# Substitutions in a minibinder against GldH

The target was the gliding motility lipoprotein GldH from Bacteroidota.

Target sequence: MKKVVYVLFLFVSVSFAQDLKWDSSALINAEFIIDAVHTKDGVNYELSATGEAGPYGRVYLSYVFTNHNDSMESGEFTGFIWTQMEEEIIKGTTQGVYRKQGKVFKMYALDNLTNEKTYIVSGIADFVNKTLKFKASEVKE

Starting binder: SKLARKFFKKMQSKGQSIEEAIDGMMKILEEFLKDVDDPERKKSINEFLDALKDNKKSLKEKGIIKN

Predicted starting complex, target first:
């Protein structure tokens, strides 16, 4: 049984977002589709996206990426996220940085939610395929 | 955590500079690193710290923040 489970899951992502390096955790895998990207000045890029974030269900996000050079090699981003779970609305703020890695952008952030949870987030923005993919780990104190 | 909550409250106020945001995030991550035993989580936190340091260096080189 364990041999079959390990072989199957090494090359096929399971729906519970298990990572062989992370054995077990409250790790959240979130996948978003970029809905739009706008800029008025070539420095600040406004991005909206919709996606699924594990126990939070469907999440909407609004980020501003700041580019301090023409190549967008690195910069900061901030933003807001929110979801509605039945009658409850949970909101959050995001503070982070990014750097270009080939055709994608590696992102790192701290998220703070109105349910008093804080997350350390890493992820990849793929503007060619219009996706954001995140892994979030709750900071517990 | 008191440190993280203080940082986020300050980030919601007007006038927060990018240098203060980067420094605050680094401080929070350094505190978390003290309590993390999982090697993969440690690696992720260190990568985040490295990215913050690189961004701060780039901002200084571009004259956006002071040396």
């Amino acid at each position: 049984m364990k041999k079959v489970v390990y072989v199957l899951f090494l090359f096929v992502s399971v729906s519970f977002a298990q990572d062989l390096k992370w054995d077990s955790s409250a790790l959240i895998n979130a996948e978003f589709i970029i809905d739009a990207v706008h800029t008025k000045d070539g420095v600040n890029y406004e991005l909206s996206a919709t996606g699924e974030a594990g126990p939070y269900g469907r999440v909407y996000l609004s980020y501003v990426f700041t580019n301090h050079n023409d190549s967008m090699e690195s910069g900061e981003f901030t933003g807001f996220i929110w979801t509605q779970m039945e009658e409850e609305i949970i909101k959050g703020t995001t503070q982070g940085v990014y750097r270009k890695q080939g055709k994608v952008f590696k992102m790192y952030a701290l998220d703070n939610l109105t349910n008093e949870k804080t997350y350390i987030v890493s992820g990849i923005a793929d503007f060619v395929n219009k996706t954001l993919k995140f892994k979030a780990s709750e900071v517990k104190e | 955590s008191k440190l993280a909550r203080k940082f986020f409250k300050k980030m919601q106020s007007k006038g927060q500079s990018i240098e203060e945001a980067i420094d605050g995030m680094m401080k929070i991550l350094e505190e978390f690193l003290k309590d993390v035993d999982d090697p993969e989580r440690k690696k992720s936190i260190n990568e985040f710290l490295d990215a913050l340091k690189d961004n701060k260096k780039s901002l200084k080189e571009k004259g956006i923040i002071k040396n």

All structures and binding effects described here were computed, and none was measured.

Mutant 1. Phe8Tyr added a hydroxyl to a helix 1 ring that lay against target Gln95, Leu110, Asp111 and Asn112. It shifted predicted binding unfavorably, and the starting design remained the baseline. The mutant could not be placed reliably, but burying a hydroxyl beside Leu110 may have been costly.

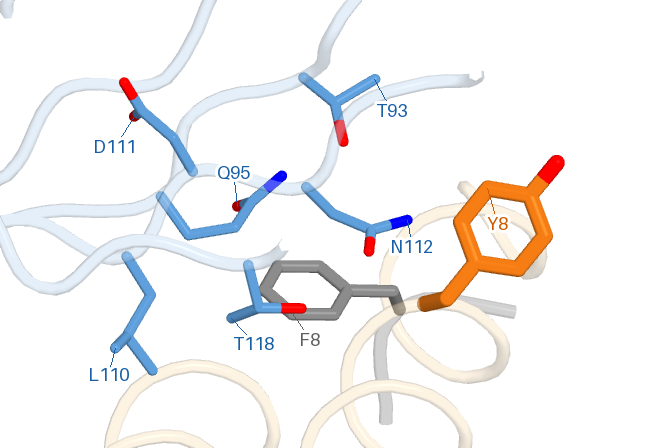
Phe8Tyr overlaid on the baseline pose near target Gln95, Leu110 and Asn112, with the old side chain gray, the new one orange and target residues blue. The close-ups each come from a single predicted structure, whose polar contacts are dashed; a bond that most other predictions lack is treated as absent in the text.

Mutant 2. Met25Phe, Glu47Met and Phe48Met came together. On helix 2, Met25 had touched target Gln95, Gly96 and Leu110; on helix 3, Glu47 had met target Tyr108, and Phe48 had covered Tyr108, Ala109, Leu110 and Ile120. With these substitutions, the binder was expected to bind far worse. No dependable complex emerged, and the loss could not be apportioned among them.

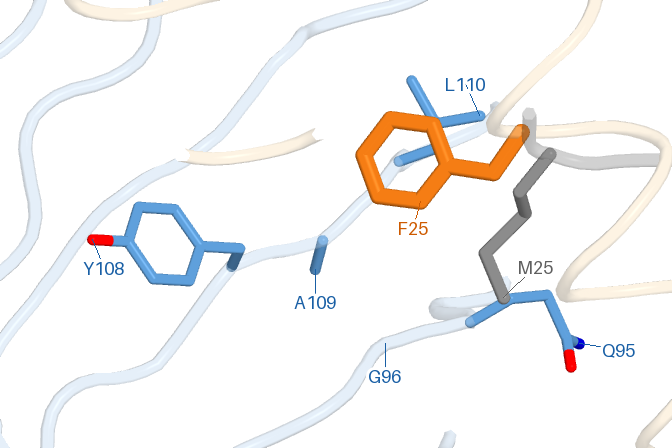
Met25Phe overlaid on the baseline pose, with target Gln95, Gly96 and Leu110.

Mutant 3. Met25Ile alone changed the side chain lying across target Gln95, Gly96 and Leu110. Once it was in the sequence, computed affinity was much lower. The binding geometry was uncertain, but since isoleucine is also hydrophobic, the site probably favored methionine's reach and unbranched shape.

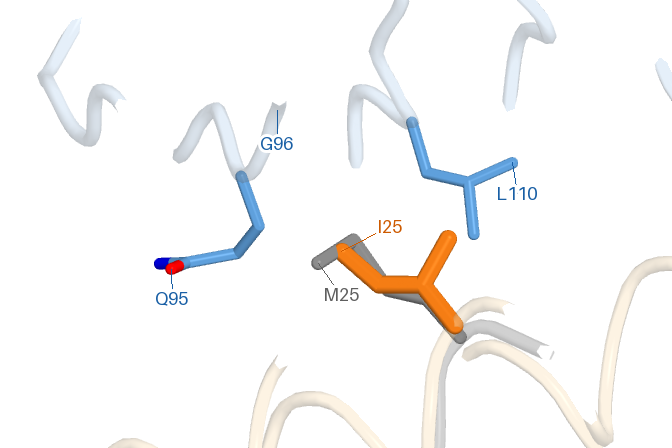
Met25Ile with target Gln95, Gly96 and Leu110.

Mutant 4. Phe48Tyr extended the ring seated on target Tyr108, Ala109, Leu110 and Ile120. Predicted affinity fell sharply, so the starting design still stood. There was no trustworthy pose to inspect; this largely nonpolar patch may have offered the hydroxyl neither room nor a partner.

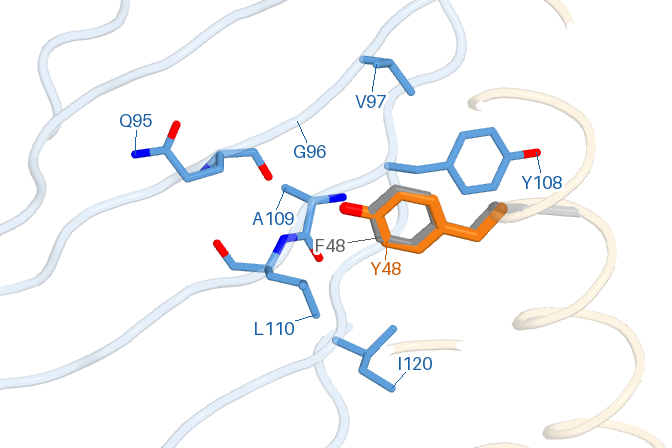
Phe48Tyr overlaid on the baseline pose, with target Tyr108, Ala109, Leu110 and Ile120.

Mutant 5. Asn55His replaced a helix 3 amide that hydrogen-bonded to the backbone of target Gly75 and touched Val97. It produced a large favorable shift in modelled binding and became the baseline. The histidine rested on target Gly75 and Val97 and hydrogen-bonded to Glu76, while binder Ala51 gained contact with target Arg99. The ring probably helped by combining a broad packing face with polar edges.

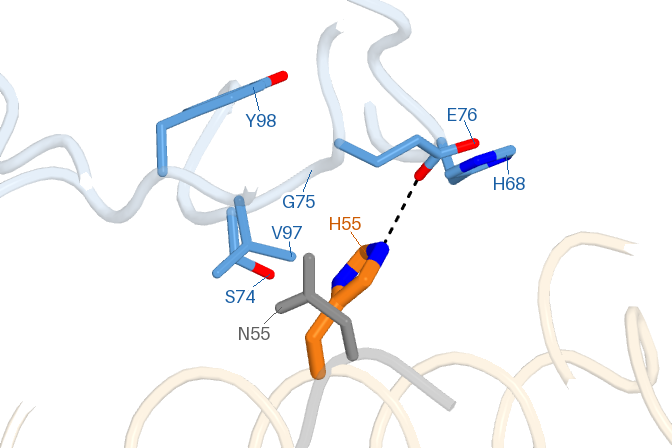
Asn55His with target Ser74, Gly75, Glu76 and Val97.

Mutant 6. Ala21Met lengthened a helix 2 residue that had only grazed target Gln95. With it in place, the binder was predicted to bind better, and the substitution was kept. Met21 reached target Glu76, Thr78 and Gln95, apparently filling space that alanine left open. Binder His55 also gained a hydrogen bond to target Ser74.

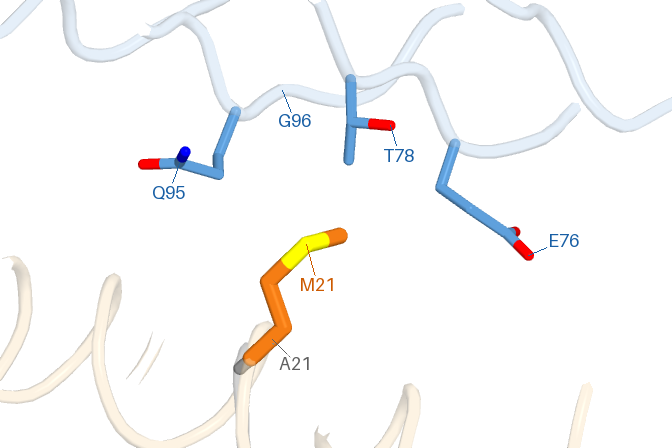
Ala21Met with target Glu76, Thr78 and Gln95.

Mutant 7. Ile64Val shortened a loop residue resting on target His68. Once it was introduced, expected affinity was essentially unchanged, and the baseline kept isoleucine. Valine still reached His68, suggesting that the extra carbon contributed little.

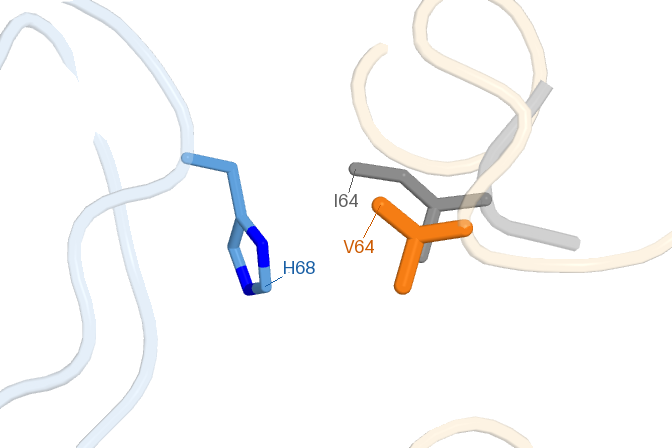
Ile64Val with target His68.

Mutant 8. Gln12Arg, Met25Asp and Asp50Ala altered each helix. Gln12 had lacked a steady partner, Met25 had lain on target Gln95, Gly96 and Leu110, and Asp50 had brushed target Arg99. Predicted affinity dropped steeply, and the set was discarded. Arg12 hydrogen-bonded to target Thr93, Gln95 and the Thr94 backbone, Asp25 hydrogen-bonded to Gln95 and touched Leu110, and Ala50 made no lasting contact. Burying a carboxylate against leucine probably outweighed the new bonds, although Met25Asp was not tested alone.

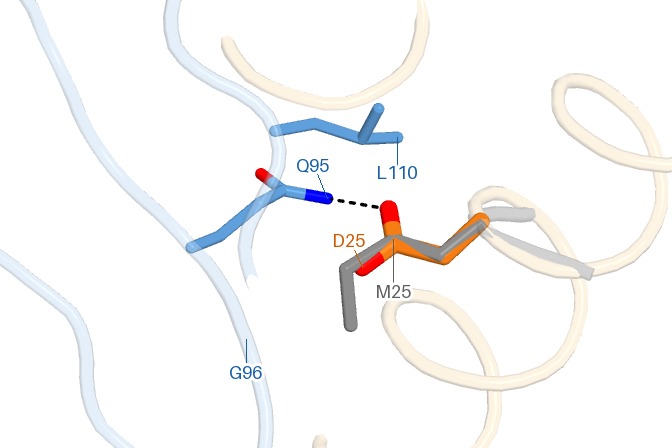
Met25Asp with target Gln95, Gly96 and Leu110.

Mutant 9. Phe32Val on helix 2 accompanied His55Tyr and Ser58Glu on helix 3. Phe32 had touched target Ile120 and Val139, His55 had engaged target Ser74, Gly75, Glu76 and Val97, and Ser58 had skimmed Ser74. The modelled binder bound about as well as the baseline, which was retained. Val32 kept the same partners, as did Tyr55, which hydrogen-bonded to Glu76 and its backbone, while binder Glu58 took over the bond to Ser74. Preserved contacts may explain the tie, though opposing effects could have cancelled.

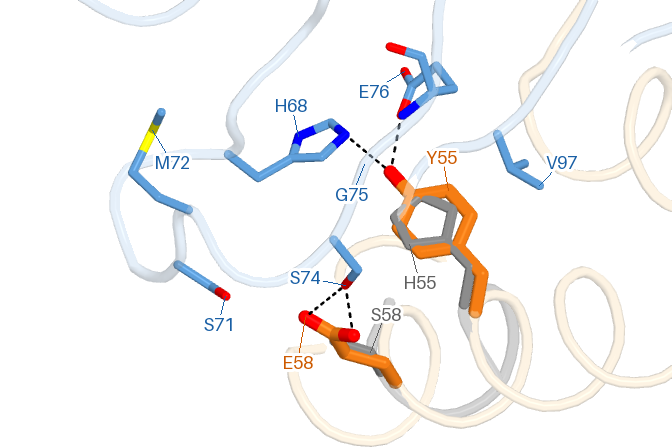
His55Tyr and Ser58Glu with target Ser74, Gly75, Glu76 and Val97.

Mutant 10. Arg5Pro, Ile28Val and Ser44Met fell in helices 1, 2 and 3, respectively. Arg5 had made no stable contact, Ile28 had leaned on target Leu110, and Ser44 had scarcely reached target Ser122. Together they shifted predicted binding favorably and entered the baseline. Pro5 grazed target Glu141, Val28 kept Leu110, and Met44 lay across target Ile120 and Ser137. Binder Phe7 gained target Leu110, binder Glu40 formed a salt bridge with target Lys135, and binder Phe48 exchanged target Ile120 for Val97. The added packing of Met44 was a plausible cause, but no mutant isolated it.

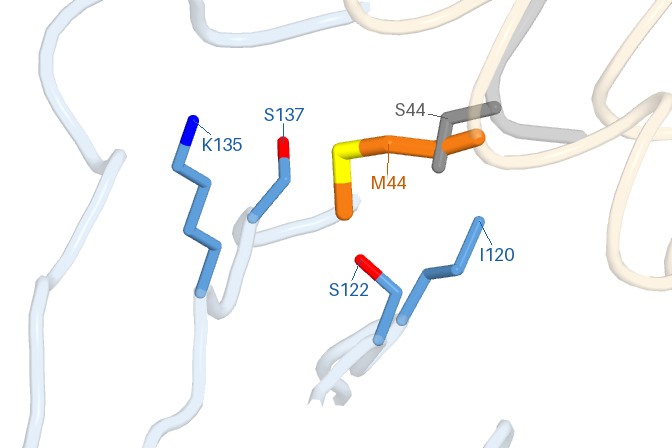
Ser44Met with target Ile120, Ser122, Lys135 and Ser137.

Mutant 11. Asp50Glu lengthened a helix 3 acid in marginal contact with target Arg99. With glutamate there, the binder was expected to bind about the same, and aspartate stayed. The contact remained marginal, so the extra reach apparently offered nothing useful.

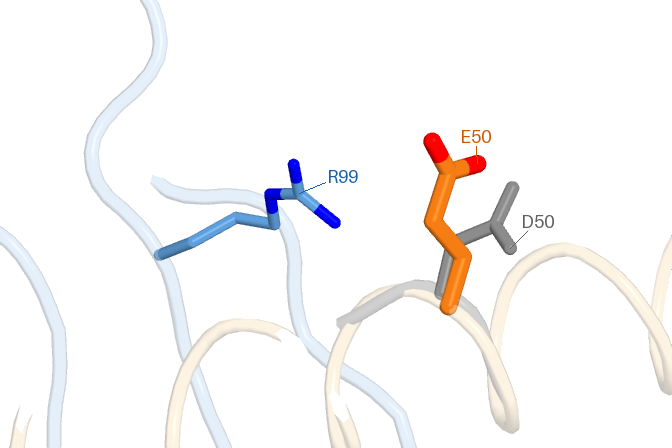
Asp50Glu with target Arg99.

Mutant 12. Glu40Asp shortened the helix 3 acid that touched target Leu27 and paired with Lys135. After the substitution, computed affinity was little changed, and the baseline held. Asp40 lost both interactions, suggesting that the salt bridge was worth little, as is common where water competes for the charges.

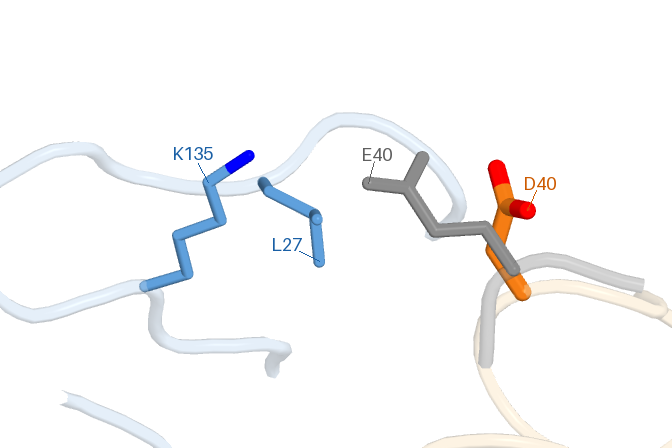
Glu40Asp with target Leu27 and Lys135.

Mutant 13. Ala51Val enlarged a helix 3 residue set against target Arg99 and Tyr108. Predicted affinity stayed about level, and alanine was retained. Valine added target Val97, and binder Glu47 hydrogen-bonded to target Tyr108. The contacts did not explain why these additions brought no gain.

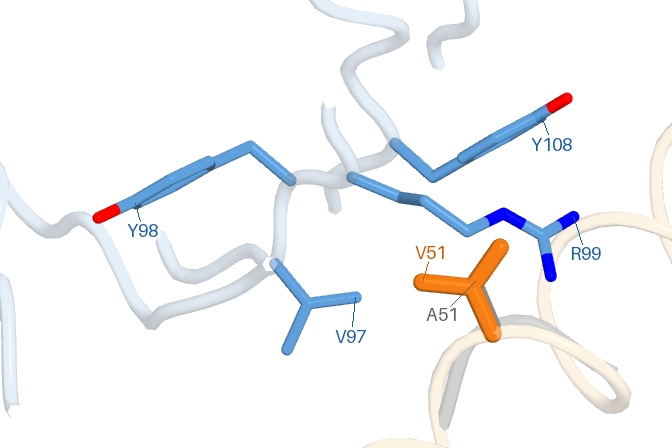
Ala51Val with target Val97, Arg99 and Tyr108.

Mutant 14. Met25Ser was combined with Ala51Val and Ser58Glu. Met25 had spanned target Gln95, Gly96 and Leu110, Ala51 had met target Arg99 and Tyr108, and Ser58 had lightly touched target Ser74. The set shifted modelled binding unfavorably and was dropped. Val51 added target Val97 and Glu58 hydrogen-bonded to Ser74, but Ser25 kept only a glancing contact with Leu110. Since Ala51Val alone had been neutral and Ser58Glu had appeared in a neutral combination, lost methionine packing was the likeliest cause.

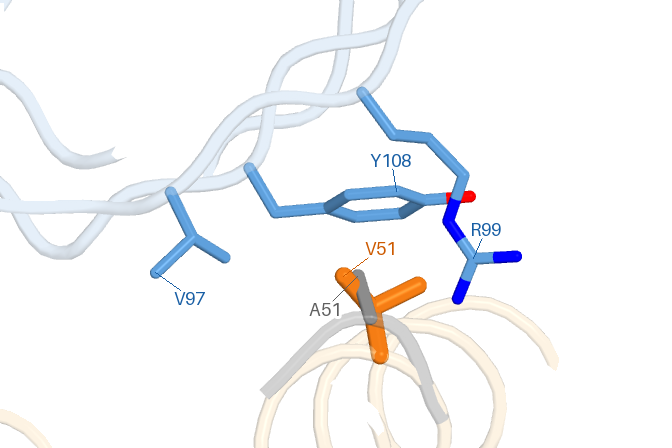
Ala51Val in the combined mutant, with target Val97, Arg99 and Tyr108.

Mutant 15. Ile18Val trimmed a helix 2 side chain lying against target Glu76. With valine in place, the binder was predicted to bind much as before, and the baseline was unchanged. The Glu76 contact survived, so the shorter branch seemed sufficient.

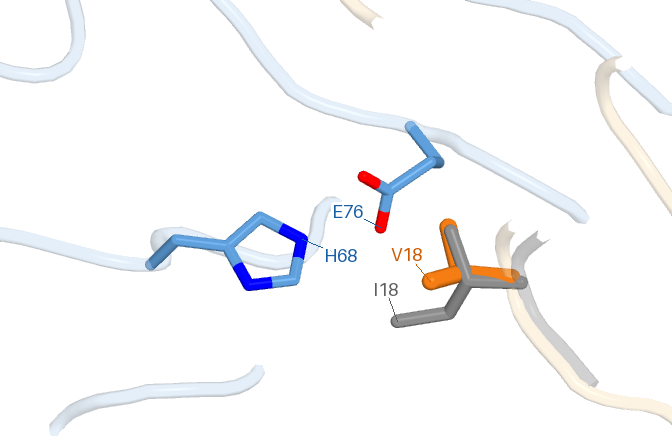
Ile18Val with target His68 and Glu76.

Mutant 16. Ser58Glu alone replaced the serine at the fringe of target Ser74. Predicted affinity remained about the same, and the substitution was not kept. Glu58 hydrogen-bonded to Ser74 and formed a salt bridge with target Arg99. Among other rearrangements, binder Met21 lost target Thr78 and binder Ala51 lost Arg99, so the mutant may simply have traded interactions of similar worth.

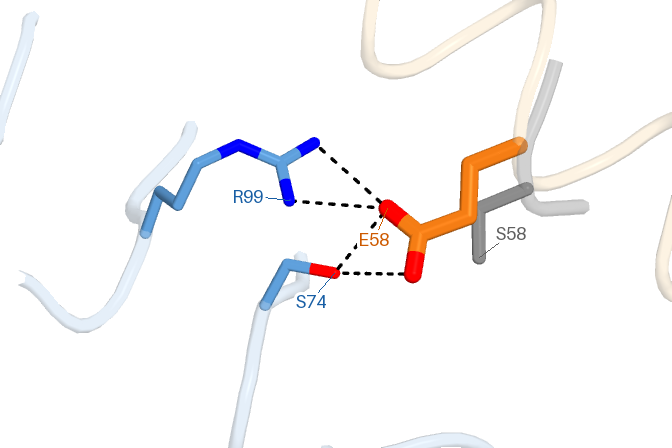
Ser58Glu with target Ser74 and Arg99.

The best design was mutant 10, which carried Arg5Pro, Ala21Met, Ile28Val, Ser44Met and Asn55His. Its interface was modelled with confidence, and it was predicted to bind far better than the starting design.

Final binder: SKLAPKFFKKMQSKGQSIEEMIDGMMKVLEEFLKDVDDPERKKMINEFLDALKDHKKSLKEKGIIKN

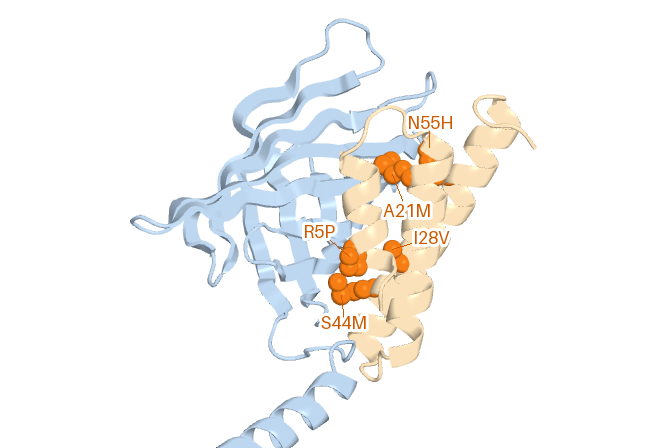
The final complex, with the target pale blue, the binder pale orange and side chains that differ from the start as orange spheres.

The predictions favored a hydrophobic binder face laid over the target's strands around Val97, Tyr108, Leu110 and Ile120. Binder Phe8, Met25 and Phe48, which all met target Leu110, appeared to anchor it. They argued against adding a hydroxyl to either phenylalanine, and against branched, aromatic, charged or small polar replacements for Met25, although only isoleucine was tested there alone.

Around that core, predicted binding benefited most from a ring able to hydrogen-bond at binder position 55, beside target Gly75 and Glu76: histidine gave the gain, and tyrosine was tolerated in combination. Methionine was favored over alanine at position 21, and possibly over serine at 44, where its length reached more of the sheet. Binder positions 18 and 64 accepted isoleucine or valine, and 51 accepted alanine or valine. Salt bridges at 40 and 58 made little computed difference, so the predictions favored preserving and extending close packing over adding charge pairs.